Nanobody recognition of a helix-loop-helix corner in an Hpt domain

A glycine sat in a short loop between two helices of the target, the Hpt domain-containing protein from Brevundimonas. Having no side chain, it left the backbone at that corner open to approach. The starting nanobody lay across this loop, its flanking helices and a second loop nearby.

Target sequence: MSADALEPLRLRFRQRAGEESRHLADALARGDISEIERLAHGLAGVAGLFGFADIGALALEIDGEFARGEALSLDKVRALIIALEGLSPYS

Starting nanobody: EVQLLESGGGLVQAGDSLRLSCAASGRSVDDLYMGWFRQAPGKEREFVAAILPNESITYYADSVKGRFTISRDNAKNTVYLQMNSLKPEDTAIYYCAARGVRGSSNVRLPDDYNYWGQGTQVTVSS

Modelled complex:
Amino acid sequence: MSADALEPLRLRFRQRAGEESRHLADALARGDISEIERLAHGLAGVAGLFGFADIGALALEIDGEFARGEALSLDKVRALIIALEGLSPYS
Amino acid sequence: EVQLLESGGGLVQAGDSLRLSCAASGRSVDDLYMGWFRQAPGKEREFVAAILPNESITYYADSVKGRFTISRDNAKNTVYLQMNSLKPEDTAIYYCAARGVRGSSNVRLPDDYNYWGQGTQVTVSS
Repeated sequence: MSADALEPLRLRFRQRAGEESRHLADALARGDISEIERLAHGLAGVAGLFGFADIGALALEIDGEFARGEALSLDKVRALIIALEGLSPYS
Repeated sequence: EVQLLESGGGLVQAGDSLRLSCAASGRSVDDLYMGWFRQAPGKEREFVAAILPNESITYYADSVKGRFTISRDNAKNTVYLQMNSLKPEDTAIYYCAARGVRGSSNVRLPDDYNYWGQGTQVTVSS
């Protein structure tokens, strides 16, 4: 029941991953830190649940930095962008 | 509380260079988003450059890319704006600005900065 019930959600997440990657890259290029926080928070809530552990872990680390009032790690944001792009069925 | 003091402005000719300095006190510049803005007579304050704490990522207005460089010297708690190939349209009062890293922001928006210097005049004659 559990794994099959989640498969449509995993497929939708995969289908949207390229868009999420582009949104993160655009926000980083603009210096829109608020948008990076919003995107990371959303990803932190769902990606690990759907079995995308690397994306979930990166998003949780970034979200945690914001929650603790710490400076944003650019290496983690770049890694998240790359991981989402690699997940996308469209390249 | 953060206090910012700009210096290095002046009158120069087109093609010249100037370096502006922004000395900060109260907090370390490596814990702050730091930016430079400028305001020409009759215009709104516009973004020039920003430098993020940690990793030193930088942002520039399109009008200054390739000519201006923002940098940070943590030992002197100072941020610099190196301005090369100056043009008459660069004439403005230049303001240093800062904000803490806590909370969400857009580094290009002046309303997202909490601390401001007094400004230093840069005048570029043709």

All structures here were computed, and designs were judged by prediction, with no affinity measured. Numbering runs sequentially along each chain, not by an antibody scheme. Each trial changed one nanobody residue in the parent sequence, meaning the best design up to that point.

The first trial, Y33H, altered a CDR1 tyrosine that rested against the target's Ile33. Predicted binding was about the same. Histidine kept no steady contact, and the nanobody's Ser105 lost a backbone hydrogen bond to the target's Ser34. These losses apparently cost little, but the parent sequence was retained.

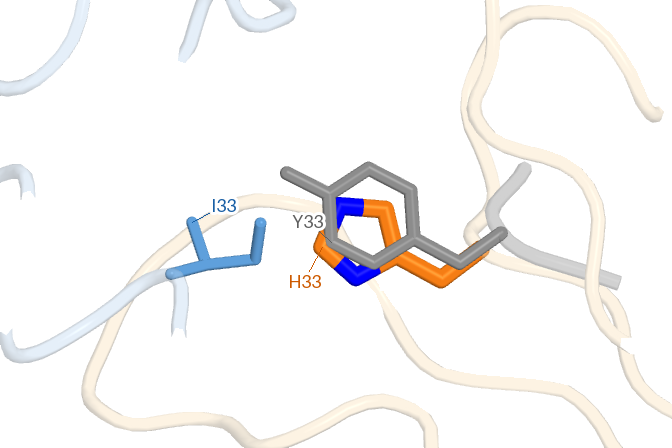
Y33H beside the target's Ile33, with the old side chain gray, the new one orange and target residues blue. Each close-up shows one of several predicted models, with close polar atoms joined by dashes; the description keeps to bonds found in a majority of the models.

In CDR3, S104G removed a side chain that touched the target's Ser34 and hydrogen-bonded to its Glu37. The change was predicted to be harmless, though no improvement, and was not adopted. Glycine only grazed those residues, suggesting that the hydrogen bond was worth little, as is common where water competes for the same partners.

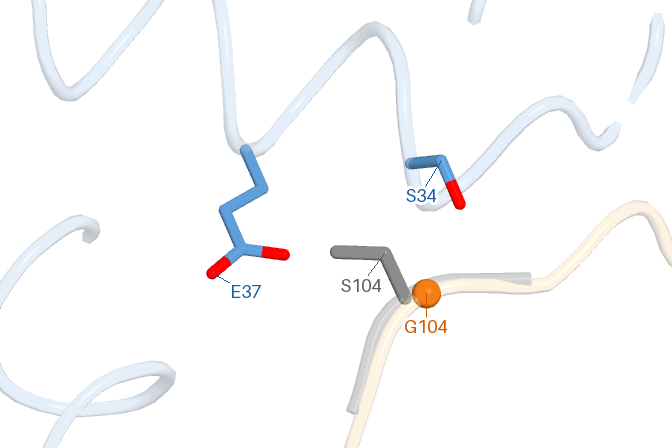
S104G with the target's Ser34 and Glu37.

V107L lengthened a CDR3 valine that lay against the target's Gly31 and shared a main-chain hydrogen bond with it. The variant was predicted to bind worse. It could not be placed reliably on the target, so the reason is uncertain, but a longer side chain may have prevented the backbones from meeting.

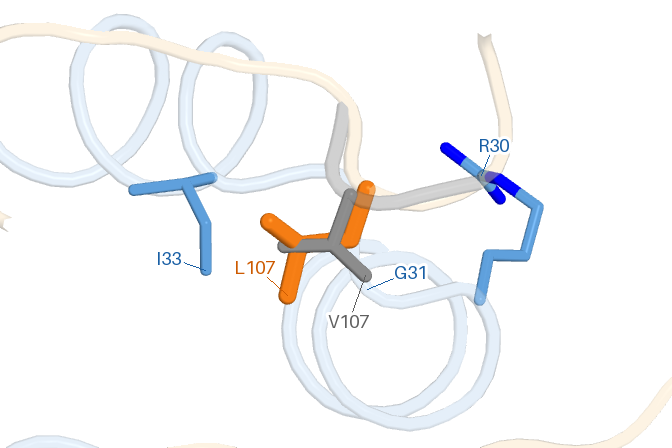
V107L with the target's Arg30, Gly31 and Ile33.

P53M replaced a CDR2 proline that only brushed the target's Ala71. Predicted affinity was lower, and no dependable binding geometry emerged. So faint a contact does not explain the loss; the proline ring may instead have helped hold CDR2 in shape.

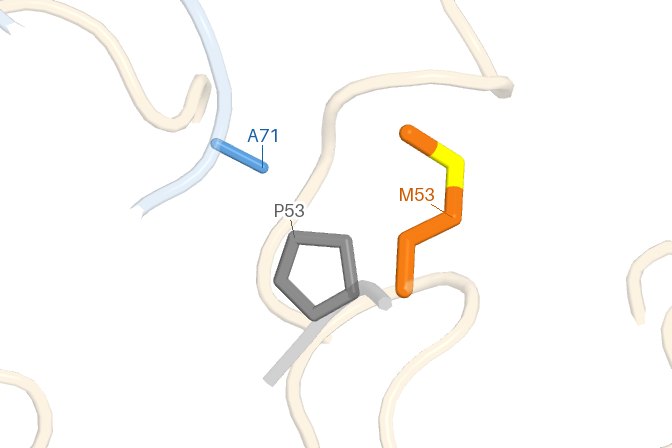
P53M laid onto the parent's pose, near the target's Ala71.

Y59Q changed a CDR2 tyrosine that hydrogen-bonded to the backbone of the target's Leu28 and covered Ala29, Arg30 and Gly31. This was predicted to be very harmful, and the modelled complex became uncertain. Glutamine can donate hydrogen bonds, but probably could not replace a broad, rigid ring that both covered the corner and held a hydroxyl in position.

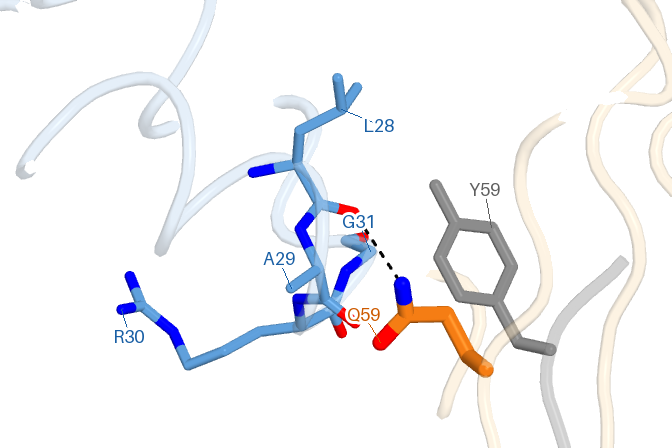
Y59Q with the target's Leu28, Ala29, Arg30 and Gly31.

N106H put an imidazole ring in place of the CDR3 asparagine lying against the target's Asp32. The variant was predicted to bind far worse and had no trustworthy pose. Because both neighbors of this asparagine bonded to the target's main chain, extra bulk or an altered backbone preference could have disturbed the whole segment.

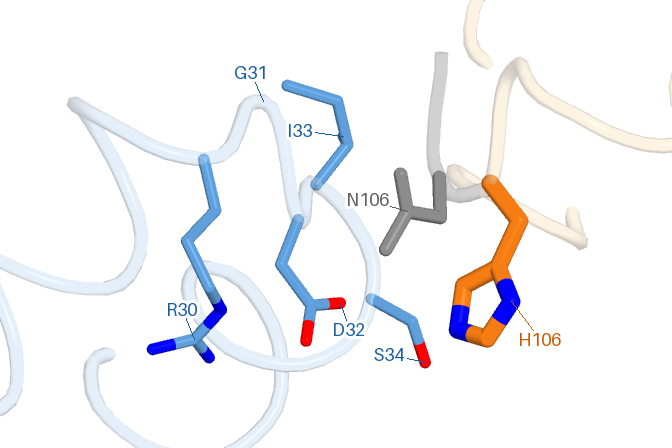
N106H with the target's residues from Arg30 to Ser34.

R108Y exchanged a CDR3 arginine that leaned on the target's Arg30 and hydrogen-bonded to its backbone. Predicted affinity fell, and the variant's placement was unclear. Arginine's flexible chain and hydrogen-bond donors suit a backbone carbonyl, which a stiff aromatic ring may have served less well.

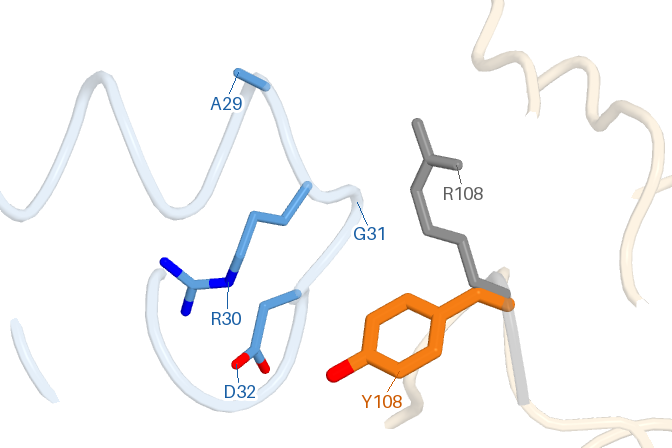
R108Y with the target's Ala29, Arg30, Gly31 and Asp32.

S105G trimmed a CDR3 serine whose backbone hydrogen-bonded to the main chain of the target's Ile33 and Ser34, and also to the Ser34 side chain. The variant was predicted to bind better and became the parent sequence. Glycine kept all these bonds, while in CDR2 Leu52 gained contact with the target's Leu74, and Ile57 with its Leu28. Removing the side chain perhaps let the nanobody settle more snugly.

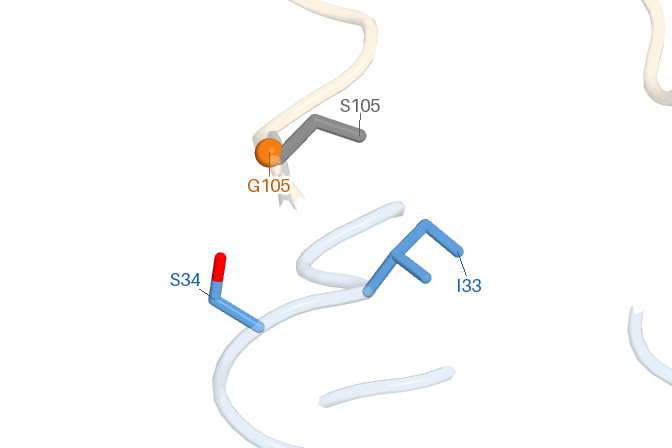
S105G with the target's Ile33 and Ser34.

V107A shortened the valine that rested on, and bonded to, the target's Gly31. The change was predicted to be harmful. Alanine preserved both interactions, but the newly gained contacts of the nanobody's Leu52 and Ile57 disappeared. With leucine also disfavored, valine's compact branched shape seemed to set how the nanobody sat.

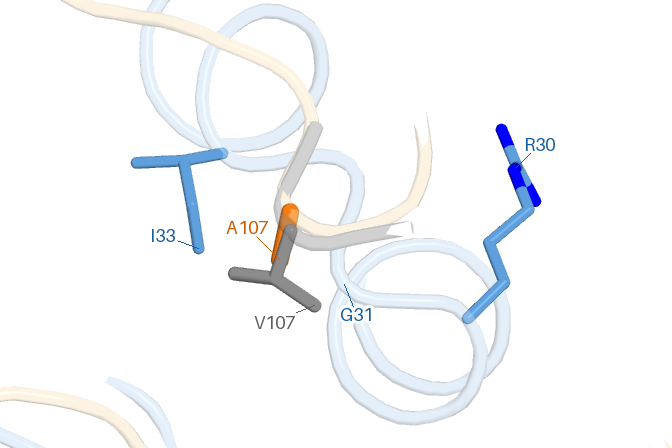
V107A with the target's Arg30, Gly31 and Ile33.

Y33F removed the hydroxyl from the tyrosine touching the target's Ile33. Predicted affinity was lower. The ring still met Ile33, and the nanobody's Ser104 gained a hydrogen bond to the target's Ser34, but its Ile57 lost touch with the target's Leu28. Since histidine had been tolerated, albeit in an earlier parent, a polar group on the ring may have mattered more than hydrophobic contact.

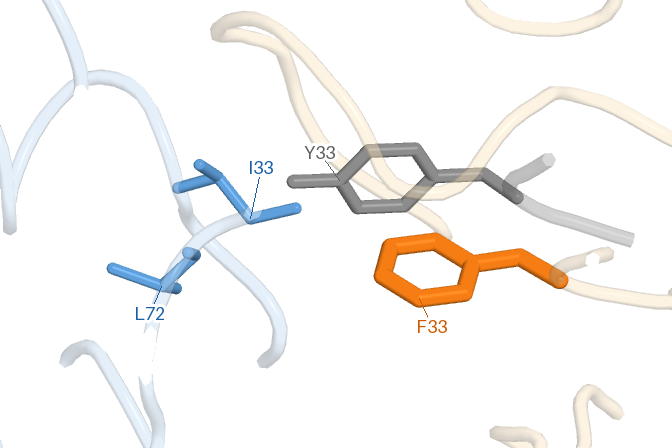
Y33F with the target's Ile33 and Leu72.

E55L replaced a CDR2 glutamate that lay against the target's Leu74 and, in the starting design, had been close to the like-charged Asp75. The variant was predicted to bind worse. Leucine touched both residues, yet the nanobody's Tyr33 parted from the target's Ile33, and its Ile57 from Leu28. A locally plausible hydrophobic contact apparently came at the expense of fit elsewhere.

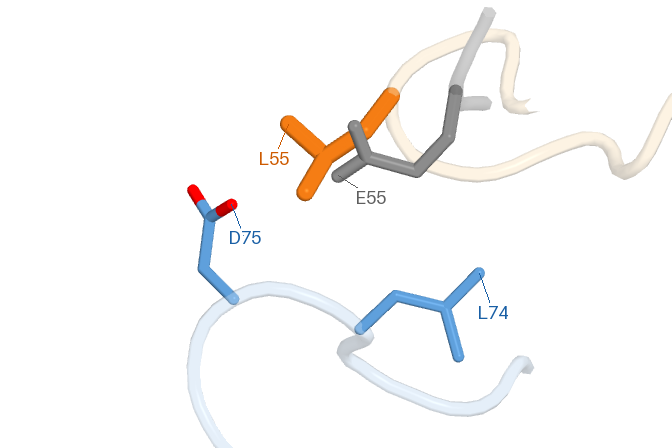
E55L with the target's Leu74 and Asp75.

S104G was then tried with Gly105 present, again removing the serine that touched the target's Ser34 and bonded to Glu37. It was predicted to be helpful and was carried forward. Glycine merely skimmed the target's Ile33, Ser34 and Glu37, so contacts do not explain the gain. Adjacent glycines may have let the loop bend with less strain, which would account for the same change being neutral beside Ser105.

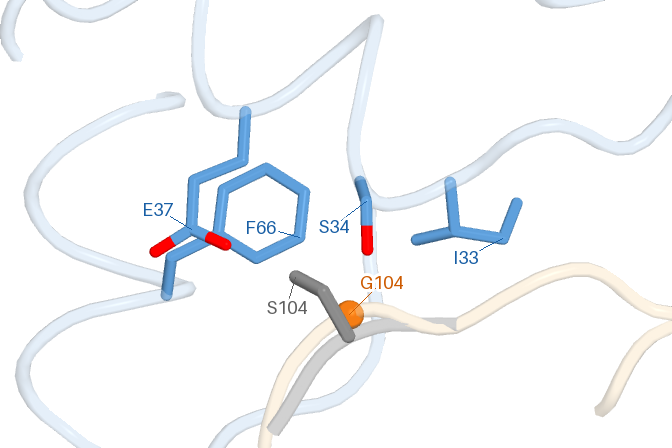
S104G with the target's Ile33, Ser34, Glu37 and Phe66.

I57M altered the CDR2 isoleucine that bridged the target's Leu28 and Leu74. Predicted affinity rose, and methionine joined the parent sequence. It touched the same leucines, so any advantage probably lay in the quality of packing, a longer, unbranched chain adapting more readily to this hydrophobic patch.

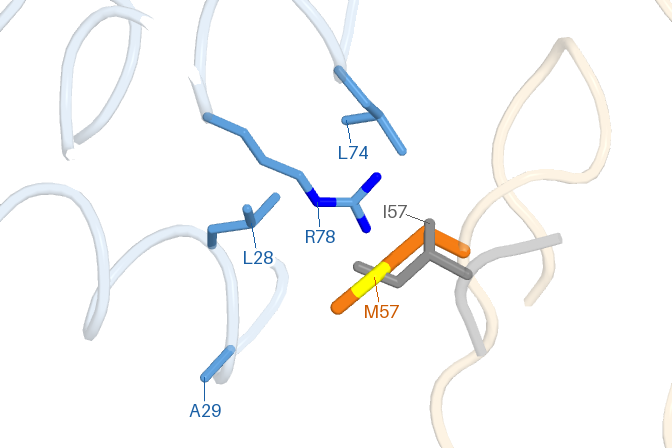
I57M with the target's Leu28, Ala29, Leu74 and Arg78.

D30S removed a charge from CDR1, at a position without steady target contact. Predicted binding was essentially unchanged, and the parent sequence stayed. Serine made no lasting contact either, as expected for a position outside the interface.

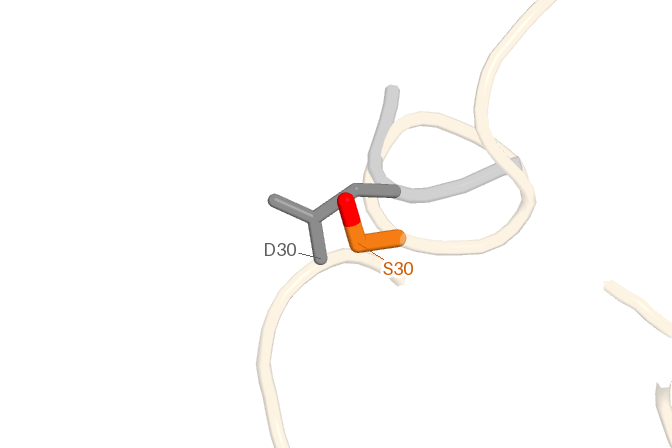
D30S, with no target residue near enough to be drawn.

G103A added a methyl group to a CDR3 glycine in glancing contact with the target's Phe66. The variant was predicted to bind worse. Alanine found no steady partner, and may have restricted a turn that relied on glycine's backbone freedom.

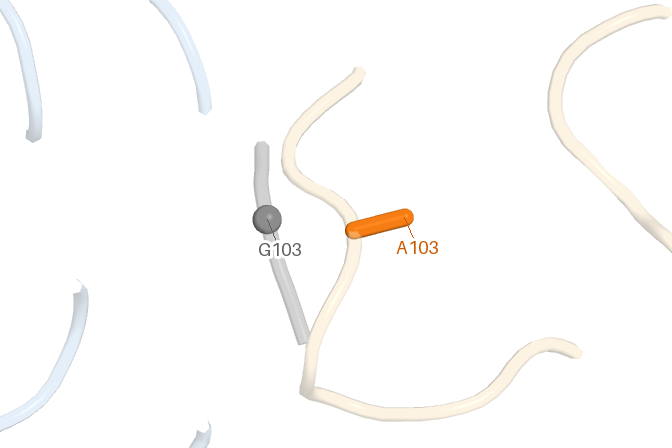
G103A, with no target residue near enough to be drawn.

G105S restored serine where glycine's backbone bonded to the target's Ile33 and Ser34. The reversal was predicted to be harmful. The hydrogen bonds all persisted, so the preference for glycine more likely reflected crowding or loop conformation.

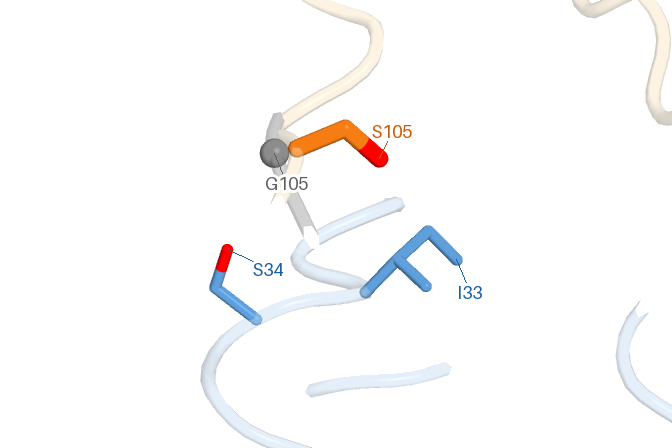
G105S with the target's Ile33 and Ser34.

R108W placed an indole where arginine hydrogen-bonded to the backbone of the target's Arg30. Predicted affinity was lower, although tryptophan made a bond to the same backbone. That bond alone was evidently insufficient, and with both aromatic replacements disfavored, arginine's flexibility or charge may have contributed.

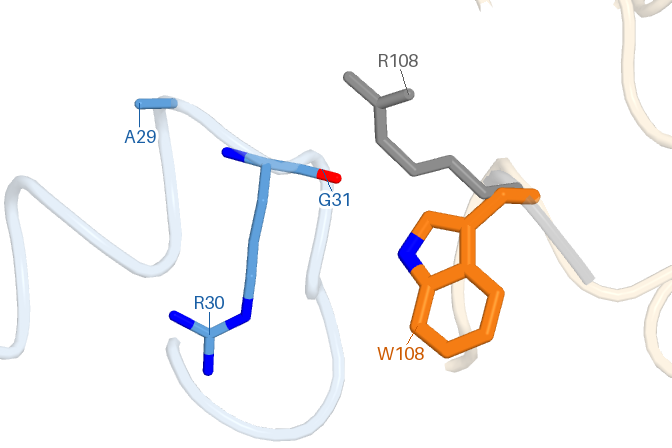
R108W with the target's Ala29, Arg30 and Gly31.

G105E introduced a long acidic side chain at the glycine bonded to the target's Ile33 and Ser34. The variant was predicted to bind far worse. The bonds between main chains survived, but the one to the Ser34 side chain was lost. The order of glycine, serine, then glutamate suggested a penalty growing with size, perhaps compounded by charge near the target's Asp32 and Glu37.

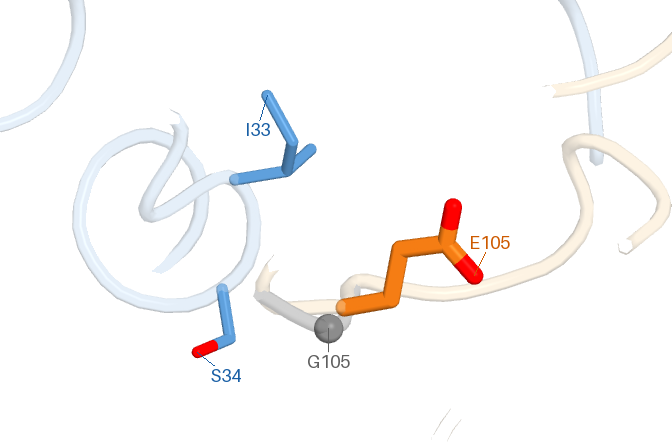
G105E with the target's Ile33 and Ser34.

The best design overall carried S105G, S104G and I57M. It was predicted to bind far better than the starting nanobody, with a confidently modelled interface.

Final nanobody: EVQLLESGGGLVQAGDSLRLSCAASGRSVDDLYMGWFRQAPGKEREFVAAILPNESMTYYADSVKGRFTISRDNAKNTVYLQMNSLKPEDTAIYYCAARGVRGGGNVRLPDDYNYWGQGTQVTVSS

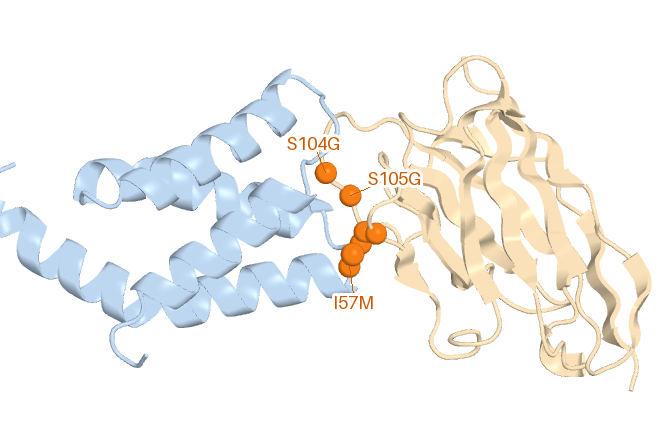
The final complex, with the target pale blue, the nanobody pale orange and side chains that differ from the start as orange spheres.

For this target, the predictions favored a binder that followed the exposed backbone from Arg30 to Ser34. In CDR3 this meant glycine at positions 103 to 105, asparagine at 106 against the target's Asp32, a compact valine at 107 against Gly31, and arginine at 108 reaching the Arg30 backbone. The nanobody's Val101 and Arg102 met the target's second loop, from Gly69 to Ala71, but were never varied.

In CDR2, the predictions favored tyrosine at 59, covering the corner and bonding to the target's Leu28 backbone, and a flexible hydrophobic methionine at 57, spanning the target's Leu28 and Leu74 with the nanobody's Leu52 alongside. Pro53 and Glu55 were preferred to the hydrophobic replacements tried, and position 33 in CDR1 seemed to suit a ring with a polar group. The changes to avoid were side chains at 103 or 105, especially glutamate at 105, histidine at 106, a larger or smaller residue at 107, aromatics at 108, and loss of the ring at 59.